Biochemist: The target is the tRNA threonylcarbamoyladenosine biosynthesis protein TsaE, from the Bacteroidota/Chlorobiota group.

Its sequence is: MGRDFAITTKNETETINLGVKIASSLKNGDVIALYGDLGSGKTRLAKGICQGLDVKQMVNSPTFIIVNEYNSSKFHNIFHFDLYRLKSEDEILAMGFEDYMNNRGIILIEWPEHAERLLPLDTVKIHISHSAENENERWIKVEGIAI

The starting minibinder is: FSYSLVQRILFRGEDGRARVAAIRWSVEIADGRVRVTSRLEGAGENRREFERQHAEQYRRVEAEARRILAEERAAQ

Computed backbone of the complex, before any changes:
């Protein structure tokens, strides 16, 4: 049973640490959708989540990559999508997105807007926005999971 | 130790159609050394063009593996 919450992080390290805490409540088959503008911290949060899932690979902002598949010693695969460059739901389906959804891995999705109709009802949804007052602060709303 | 990484990349060939290519990476970090190997799938006849367009990505994966090695040494 998930619970919604919101938190302010003061810097990149706190955003990464929040990701690590979220990971402790994840299980194989979970889907996490990350919403926010360019530079909001989605990739930093994804890095924290991956660290908490025991991912050894470096987690960076993709340039042209639409999926990174990471292995883990404790979980099935972790599939890290960045859908920014995909123009439609049809392109997302054409890349085999549904096969990833049928895999028992953990799915992280940056820029999930074009995939919205494809997301399971129990998708964890995380919204990240900048603070108007403080460049390094992020306001983060988490729906569908408790930490 | 070692790890694998699969990266799927959207690219457009000369016919203008979007395709997805996959680079399958195998990275071994042992005895103060990094060994990176890769296999490109899904580029078809566009393999050489894909490799030219994404040369920086090939360099980036090796550089990242070397950074991991350096971090392991500094933590000693």
């Amino acid at each position: 049973m998930g619970r919604d919450f919101a938190i302010t992080t003061k810097n990149e390290t706190e955003t990464i640490n929040l990701g690590v805490k979220i990971a402790s409540s994840l299980k194989n088959g979970d889907v996490i959708a990350l919403y926010g503008d360019l530079g909001s911290g989605k990739t930093r949060l994804a890095k924290g989540i991956c660290q908490g899932l025991d991912v050894k690979q470096m987690v960076n902002s993709p340039t042209f990559i639409i999926v990174n598949e990471y292995n883990s010693s404790k979980f099935h695969n972790i599939f890290h999508f960045d859908l920014y460059r995909l123009k439609s739901e049809d392109e997302i389906l054409a890349m085999g997105f549904e096969d990833y959804m049928n895999n028992r891995g953990i799915i992280l999705i940056e820029w999930p807007e074009h995939a919205e109709r494809l997301l399971p009802l129990d998708t964890v949804k995380i919204h990240i926005s900048h603070s108007a007052e403080n460049e390094n602060e992020r306001w983060i709303k988490v729906e569908g999971i408790a930490i | 130790f070692s790890y694998s990484l699969v990266q799927r990349i959207l690219f457009r060939g000369e016919d203008g159609r979007a395709r997805v290519a996959a680079i399958r990476w195998s990275v071994e970090i042992a005895d103060g050394r990094v060994r990176v190997t890769s296999r490109l799938e899904g580029a078809g006849e566009n393999r050489r063009e894909f490799e030219r367009q994404h040369a920086e990505q090939y360099r980036r994966v090796e550089a990242e593996a070397r950074r991991i090695l350096a971090e392991e040494r500094a933590a000693q």

Structural biologist: Every structure and outcome here is a computed prediction, with no lab measurement behind it.

Biochemist: Would S4->W + Q57->R + E64->L in the binder be a gain or a loss for predicted binding?

Structural biologist: Binder S4 makes a backbone hydrogen bond to target Q57. On the binder's helix, its own Q57 grazes target I65, while E64 touches target M58 and hydrogen-bonds to N60. The prediction is a loss. The mutant has no reliable placement on the target, and I can't single out one substitution.

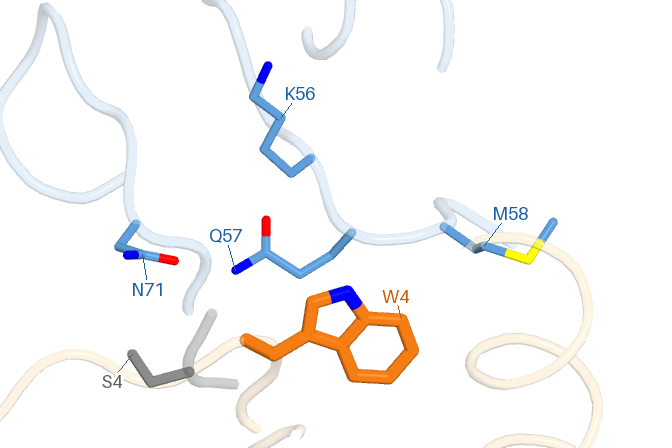
S4->W is overlaid on the earlier pose near target Q57 and N71, with the old side chain gray, the new one orange and target residues blue. Throughout, dashed lines are the polar contacts of just the one model drawn; only those that persist from model to model count as bonds in the text.

Biochemist: Is S4->T alone something I'd regret ordering?

Structural biologist: That replaces the same first-strand serine, bonded to target Q57. No, predicted binding improves, and this becomes the working design. Threonine keeps the backbone bond. Binder L10 gains backbone pairing with target F64 and contact with R85, and binder R12 bonds to that arginine's backbone, though binder E64 loses its bond to target N60. Threonine favors strands, so it may steady this one.

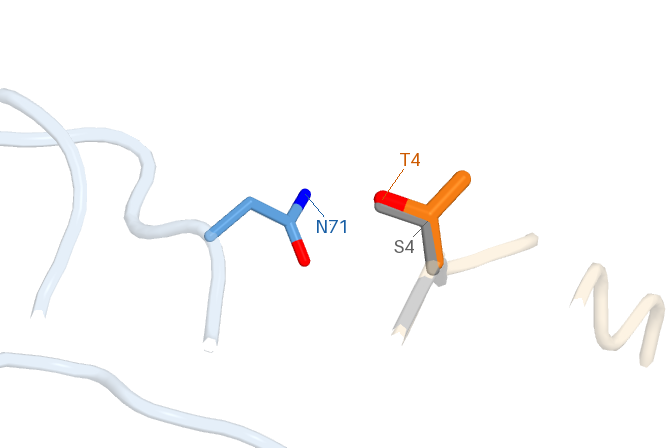
S4->T is shown beside target N71.

Biochemist: Describe how L5->I + A18->P + E64->V is expected to bind compared with the working design.

Structural biologist: Binder L5 rests on target N68 and Y70, second-strand A18 brushes target E91, and E64 touches target M58. The mutant is predicted to bind far more weakly, with no dependable pose. Proline lacks a backbone amide hydrogen and could disrupt the strand, but its effect isn't isolated.

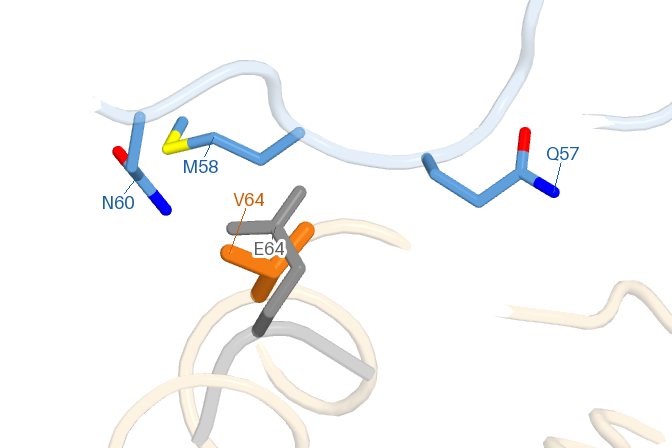
E64->V is overlaid on the earlier pose near target Q57, M58 and N60.

Biochemist: How would F1->W + L5->K + R12->W change the interaction?

Structural biologist: Binder F1 skims target K56, and L5 meets target N68 and Y70. Binder R12 contacts target R85 and K87 and forms a salt bridge with E91. The modelled interaction weakens greatly, and the placement becomes uncertain. Losing the salt bridge and putting a charge at a packing position are both plausible causes.

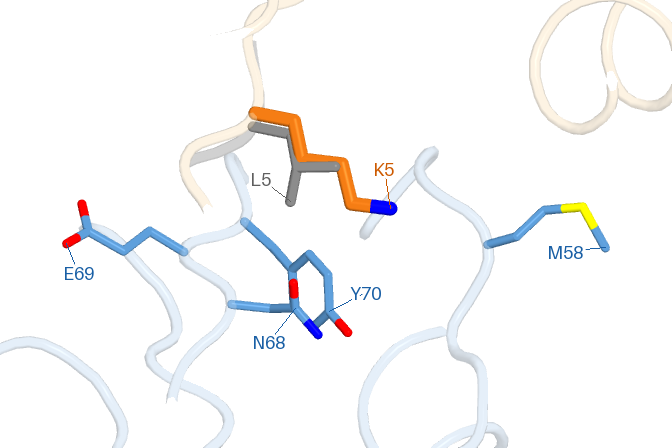
L5->K is shown with target M58, N68, E69 and Y70.

Biochemist: Quick question: is the R8->F + L10->M + E64->M mutant predicted to bind better?

Structural biologist: Binder R8 pairs with the backbone of target I66 and V67, salt-bridges to E69 and hydrogen-bonds to Y100. Binder L10 nestles among target I66, R85 and L86, and binder E64 touches target M58. No, predicted binding is much worse, with no trustworthy pose. Phenylalanine can't reproduce arginine's side-chain bonds, and methionine may fit leucine's site poorly.

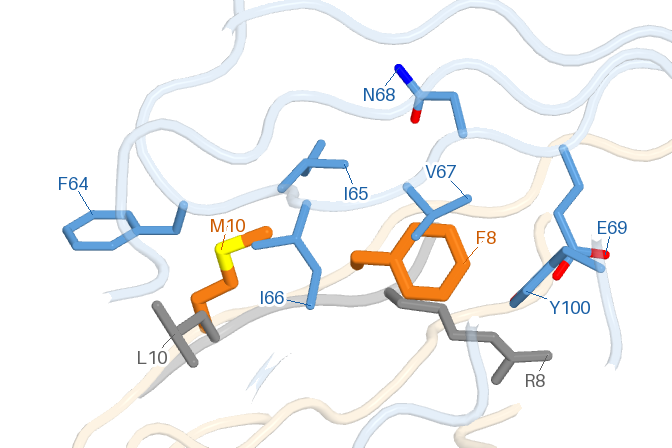
R8->F and L10->M are overlaid on the earlier pose near target F64, I66, E69 and Y100.

Biochemist: In which direction does F1->I push modelled binding?

Structural biologist: F1, at the binder's tip, only just reaches target K56. Predicted binding goes down. Isoleucine makes no lasting contact, and binder Q53 leaves target F64, although binder T4 gains a backbone bond to target N71. These small shifts don't clearly explain the loss.

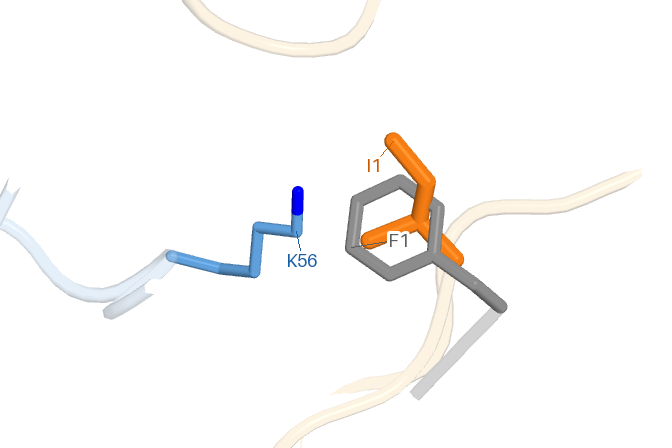
F1->I is shown beside target K56.

Biochemist: Would L10->Y + R12->D + E64->F be a gain or a loss?

Structural biologist: Binder L10 sits against target I66, R85 and L86, binder R12 pairs with target E91, and binder E64 meets target M58. A large loss is predicted. The binder sits differently: positions 10 and 12 disengage, and its new phenylalanine lands on target L86, E91, A94 and M95. Aspartate may repel E91, and tyrosine may crowd the original site.

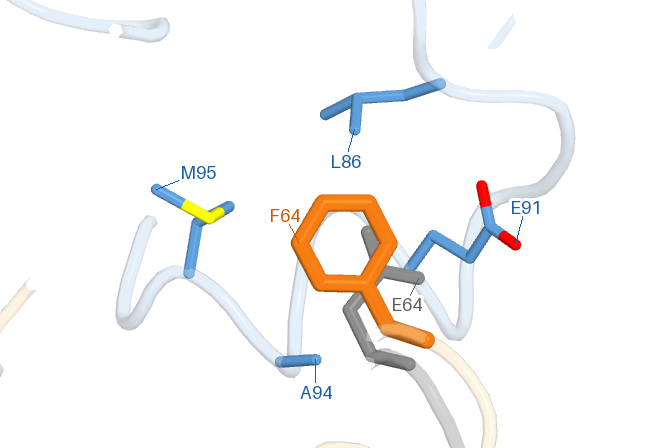
E64->F is shown near target L86, E91, A94 and M95, with the old binder overlaid on the new pose.

Biochemist: Would I regret ordering L5->I + Y58->R + E64->V?

Structural biologist: Binder L5 touches target N68 and Y70, binder Y58 has no consistent partner, and E64 touches target M58. No, binding is expected to improve, so all three join the working design. Binder I5 now meets target Q57 and Y70, binder V64 meets target Q57 and V59, and the new arginine stays unengaged. Binder T4 gains a backbone bond to target N71 and binder I68 reaches target K56, while binder I9 leaves target F64.

The branched side chains may pack better here. Two of these substitutions accompanied A18->P earlier, which casts suspicion on that proline, though Y58->R could also matter.

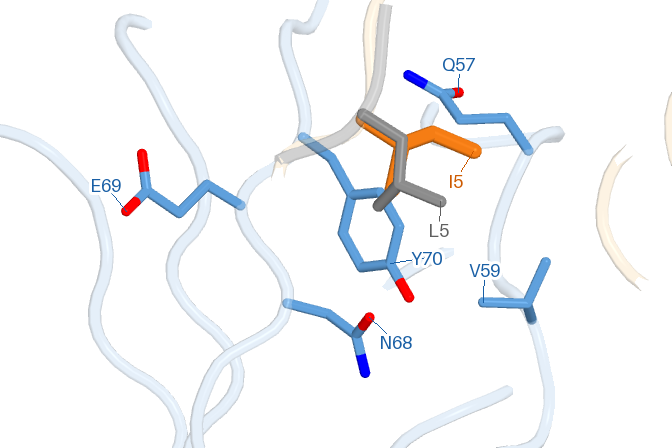
L5->I is shown with target Q57, V59, N68 and Y70.

Biochemist: Describe how Q7->I is expected to bind compared with that working design.

Structural biologist: Binder Q7 lies against target I65 and hydrogen-bonds to N68. The mutant is predicted to bind far more weakly. It adopts another pose, with isoleucine on target M95 and G96. Glutamine's polar side chain probably helps align the strand in a way isoleucine cannot.

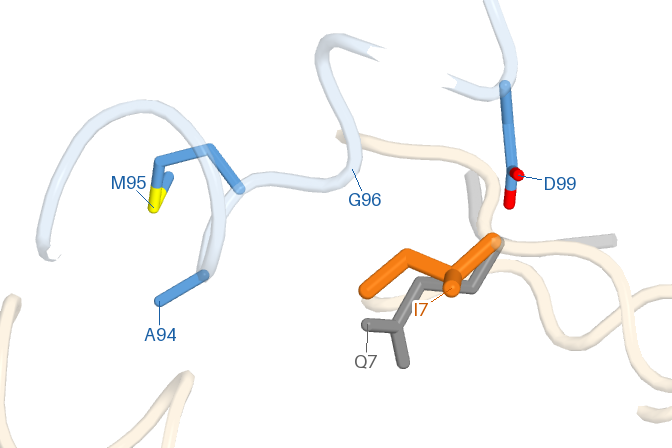
Q7->I is shown near target M95 and G96, with the old binder overlaid on the new pose.

Biochemist: How would I9->V + I68->F + E72->N change the interaction?

Structural biologist: Binder I9 touches target I65, binder I68 touches target K56 and Q57, and binder E72 has no stable contact. The computed interaction is much weaker. Valine shifts to target F64, phenylalanine retains only K56, and asparagine stays unengaged. Binder T4 loses its bond to target N71, while binder R8 and V61 pick up target I66 and V59, respectively. The interface may settle less favorably, but the contacts give no clear cause.

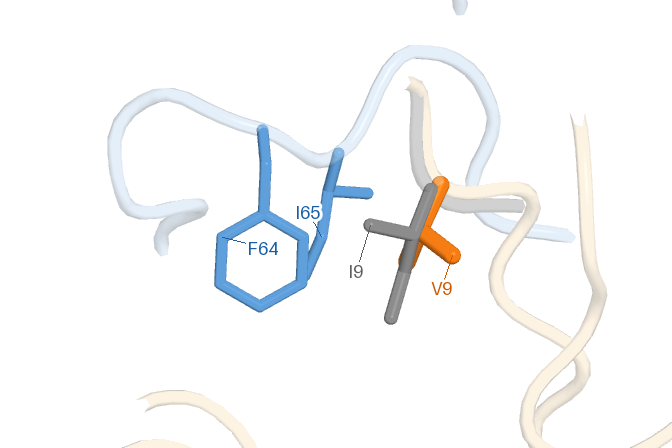
I9->V is shown with target F64 and I65.

Biochemist: Is the Q7->E + R12->K + V20->I mutant expected to bind better?

Structural biologist: Binder Q7 bonds to target N68, binder R12 to target R85 and E91, and binder V20, on the second strand, rests on target I66. No, predicted binding falls sharply, with no convincing pose. Though conservative, these substitutions remove glutamine's hydrogen-bond donor and arginine's broad polar tip, either of which might matter.

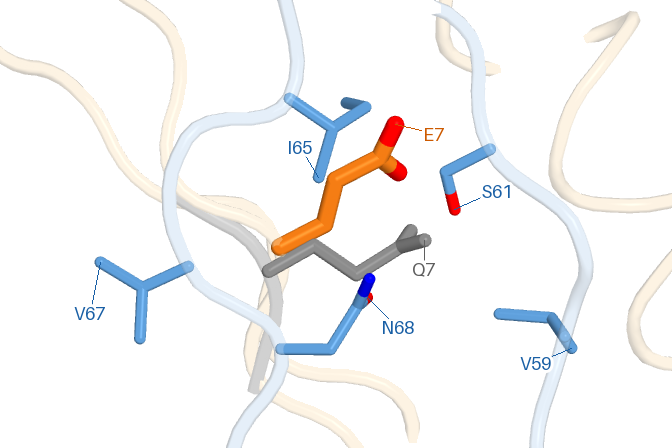
Q7->E is overlaid on the earlier pose near target I65, V67 and N68.

Biochemist: In which direction does R8->N + V20->Y + Q53->I push computed binding?

Structural biologist: Binder R8 pairs with the target strand and bonds to its E69 and to target Y100. Binder V20 touches target I66, and binder Q53, on the helix, touches target F64. Predicted binding goes up, making this the working design.

Binder N8 keeps the backbone pairing and the Y100 bond without the salt bridge. Binder Y20 spans target I66, A94 and M95 and hydrogen-bonds to E91's backbone, while binder I53 stays on target F64. Binder T4 adds a bond to target N71 and binder A18 settles against target E91, though binder I9 leaves target I65. Tyrosine's ring and hydroxyl seem well suited to this nonpolar patch with a polar edge, but the credit belongs to the set.

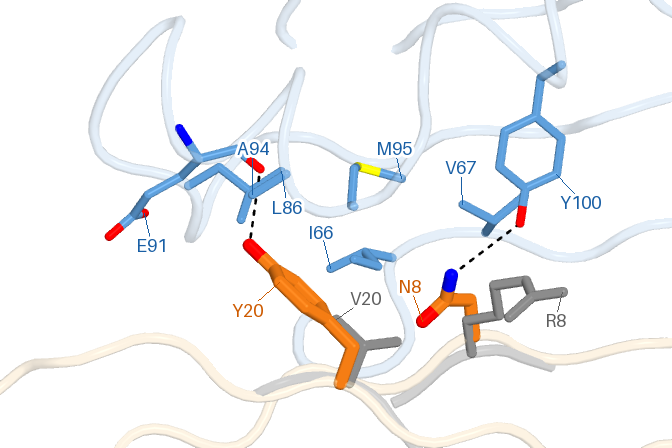
R8->N and V20->Y are shown with target I66, V67, E91, A94, M95 and Y100.

Biochemist: Would A18->I be a gain or a loss?

Structural biologist: Binder A18 now lies against target E91. The prediction is a large loss, with no reliable placement. There is probably little room for more than a methyl group.

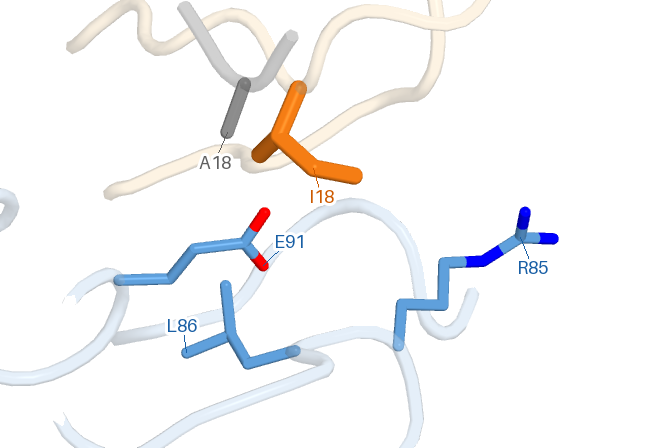
A18->I is overlaid on the earlier pose near target R85, L86 and E91.

Biochemist: Is L10->V something I'd regret ordering?

Structural biologist: Binder L10 pairs with target F64's backbone and reaches I66, R85 and L86. Probably, since predicted binding gets much worse. Valine keeps the backbone bond and touches target F64 and I66, but loses R85 and L86. It seems too short to reach that loop.

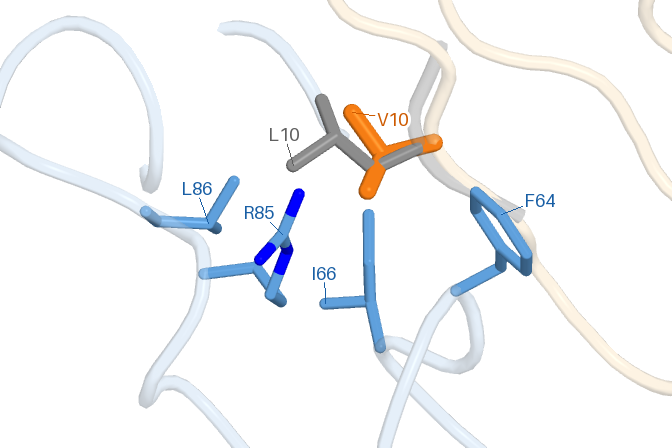
L10->V is shown with target F64, I66, R85 and L86.

Biochemist: Describe how A18->F is predicted to bind compared with the working design.

Structural biologist: This again replaces the alanine against target E91. Modelled binding is far weaker, and no pose is dependable. Like isoleucine, the ring probably crowds a close approach to the target.

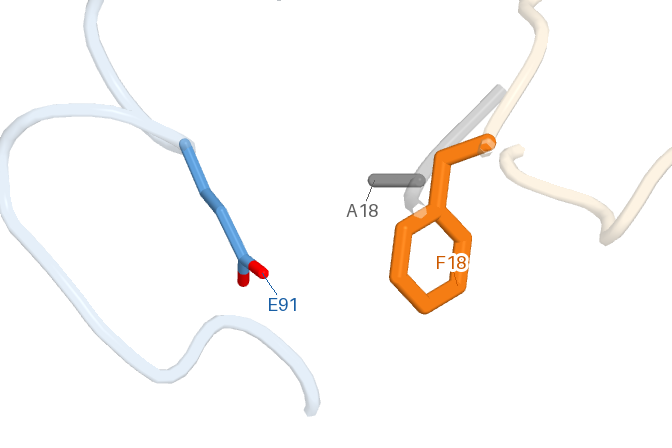
A18->F is shown beside target E91.

Biochemist: How would V6->T + L10->Y + Q57->F change the interaction?

Structural biologist: Binder V6 pairs with and leans on target E69, binder L10 fits among target I66, R85 and L86, and binder Q57 touches target I65. The interaction is expected to weaken greatly, with no clear placement. Tyrosine may be too bulky at position 10, though neither mutant carrying it tests it alone.

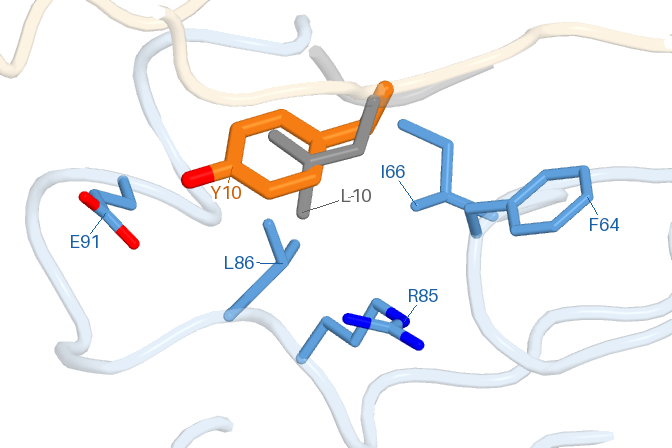
L10->Y is shown with target F64, I66, R85, L86 and E91.

Biochemist: Does Y3->S + V6->N + R12->Y improve modelled binding?

Structural biologist: Binder Y3 rests on target Q57, binder V6 on target E69, and binder R12 engages target R85, K87 and E91. No, predicted binding is far worse, and the pose is unresolved. Serine and asparagine may weaken the strand and its packing, while tyrosine can't form the salt bridge.

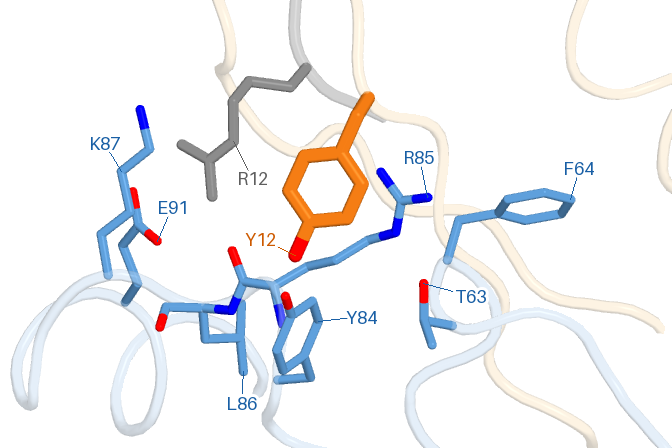
R12->Y is overlaid on the earlier pose near target R85, K87 and E91.

Biochemist: Which design comes out best overall?

Structural biologist: The one carrying S4->T + L5->I + R8->N + V20->Y + Q53->I + Y58->R + E64->V. It is predicted to bind far better than the start, with a confidently modelled interface.

Its sequence is: FSYTIVQNILFRGEDGRARYAAIRWSVEIADGRVRVTSRLEGAGENRREFERIHAEQRRRVEAVARRILAEERAAQ

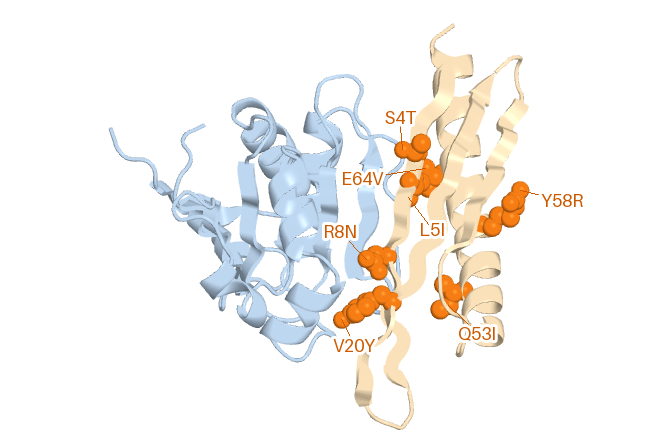
The final complex shows the target in pale blue and the binder in pale orange, with side chains that differ from the start as orange spheres.

Biochemist: What does this target want from a binder?

Structural biologist: The predictions favor a binder strand whose backbone pairs along target F64 to N71. Single substitutions give the clearest guidance: threonine at binder position 4, glutamine at 7 to bond with target N68, leucine at 10 to reach target R85 and L86, and a small alanine at 18 against target E91.

Combined substitutions suggest, less firmly, arginine at binder position 12 for target E91, tyrosine at 20 over target I66, A94 and M95, and a hydrogen-bonding side chain at 8 for target Y100, where charge appears dispensable. They also support branched nonpolar residues at binder positions 5, 53 and 64.

The predictions argue against enlarging binder position 18, shortening 10 or making 7 nonpolar, and more tentatively against an aromatic ring at 10 or replacing R12. Even the lightly engaged binder F1 fares better than isoleucine, so sparse contact doesn't make a position free to change.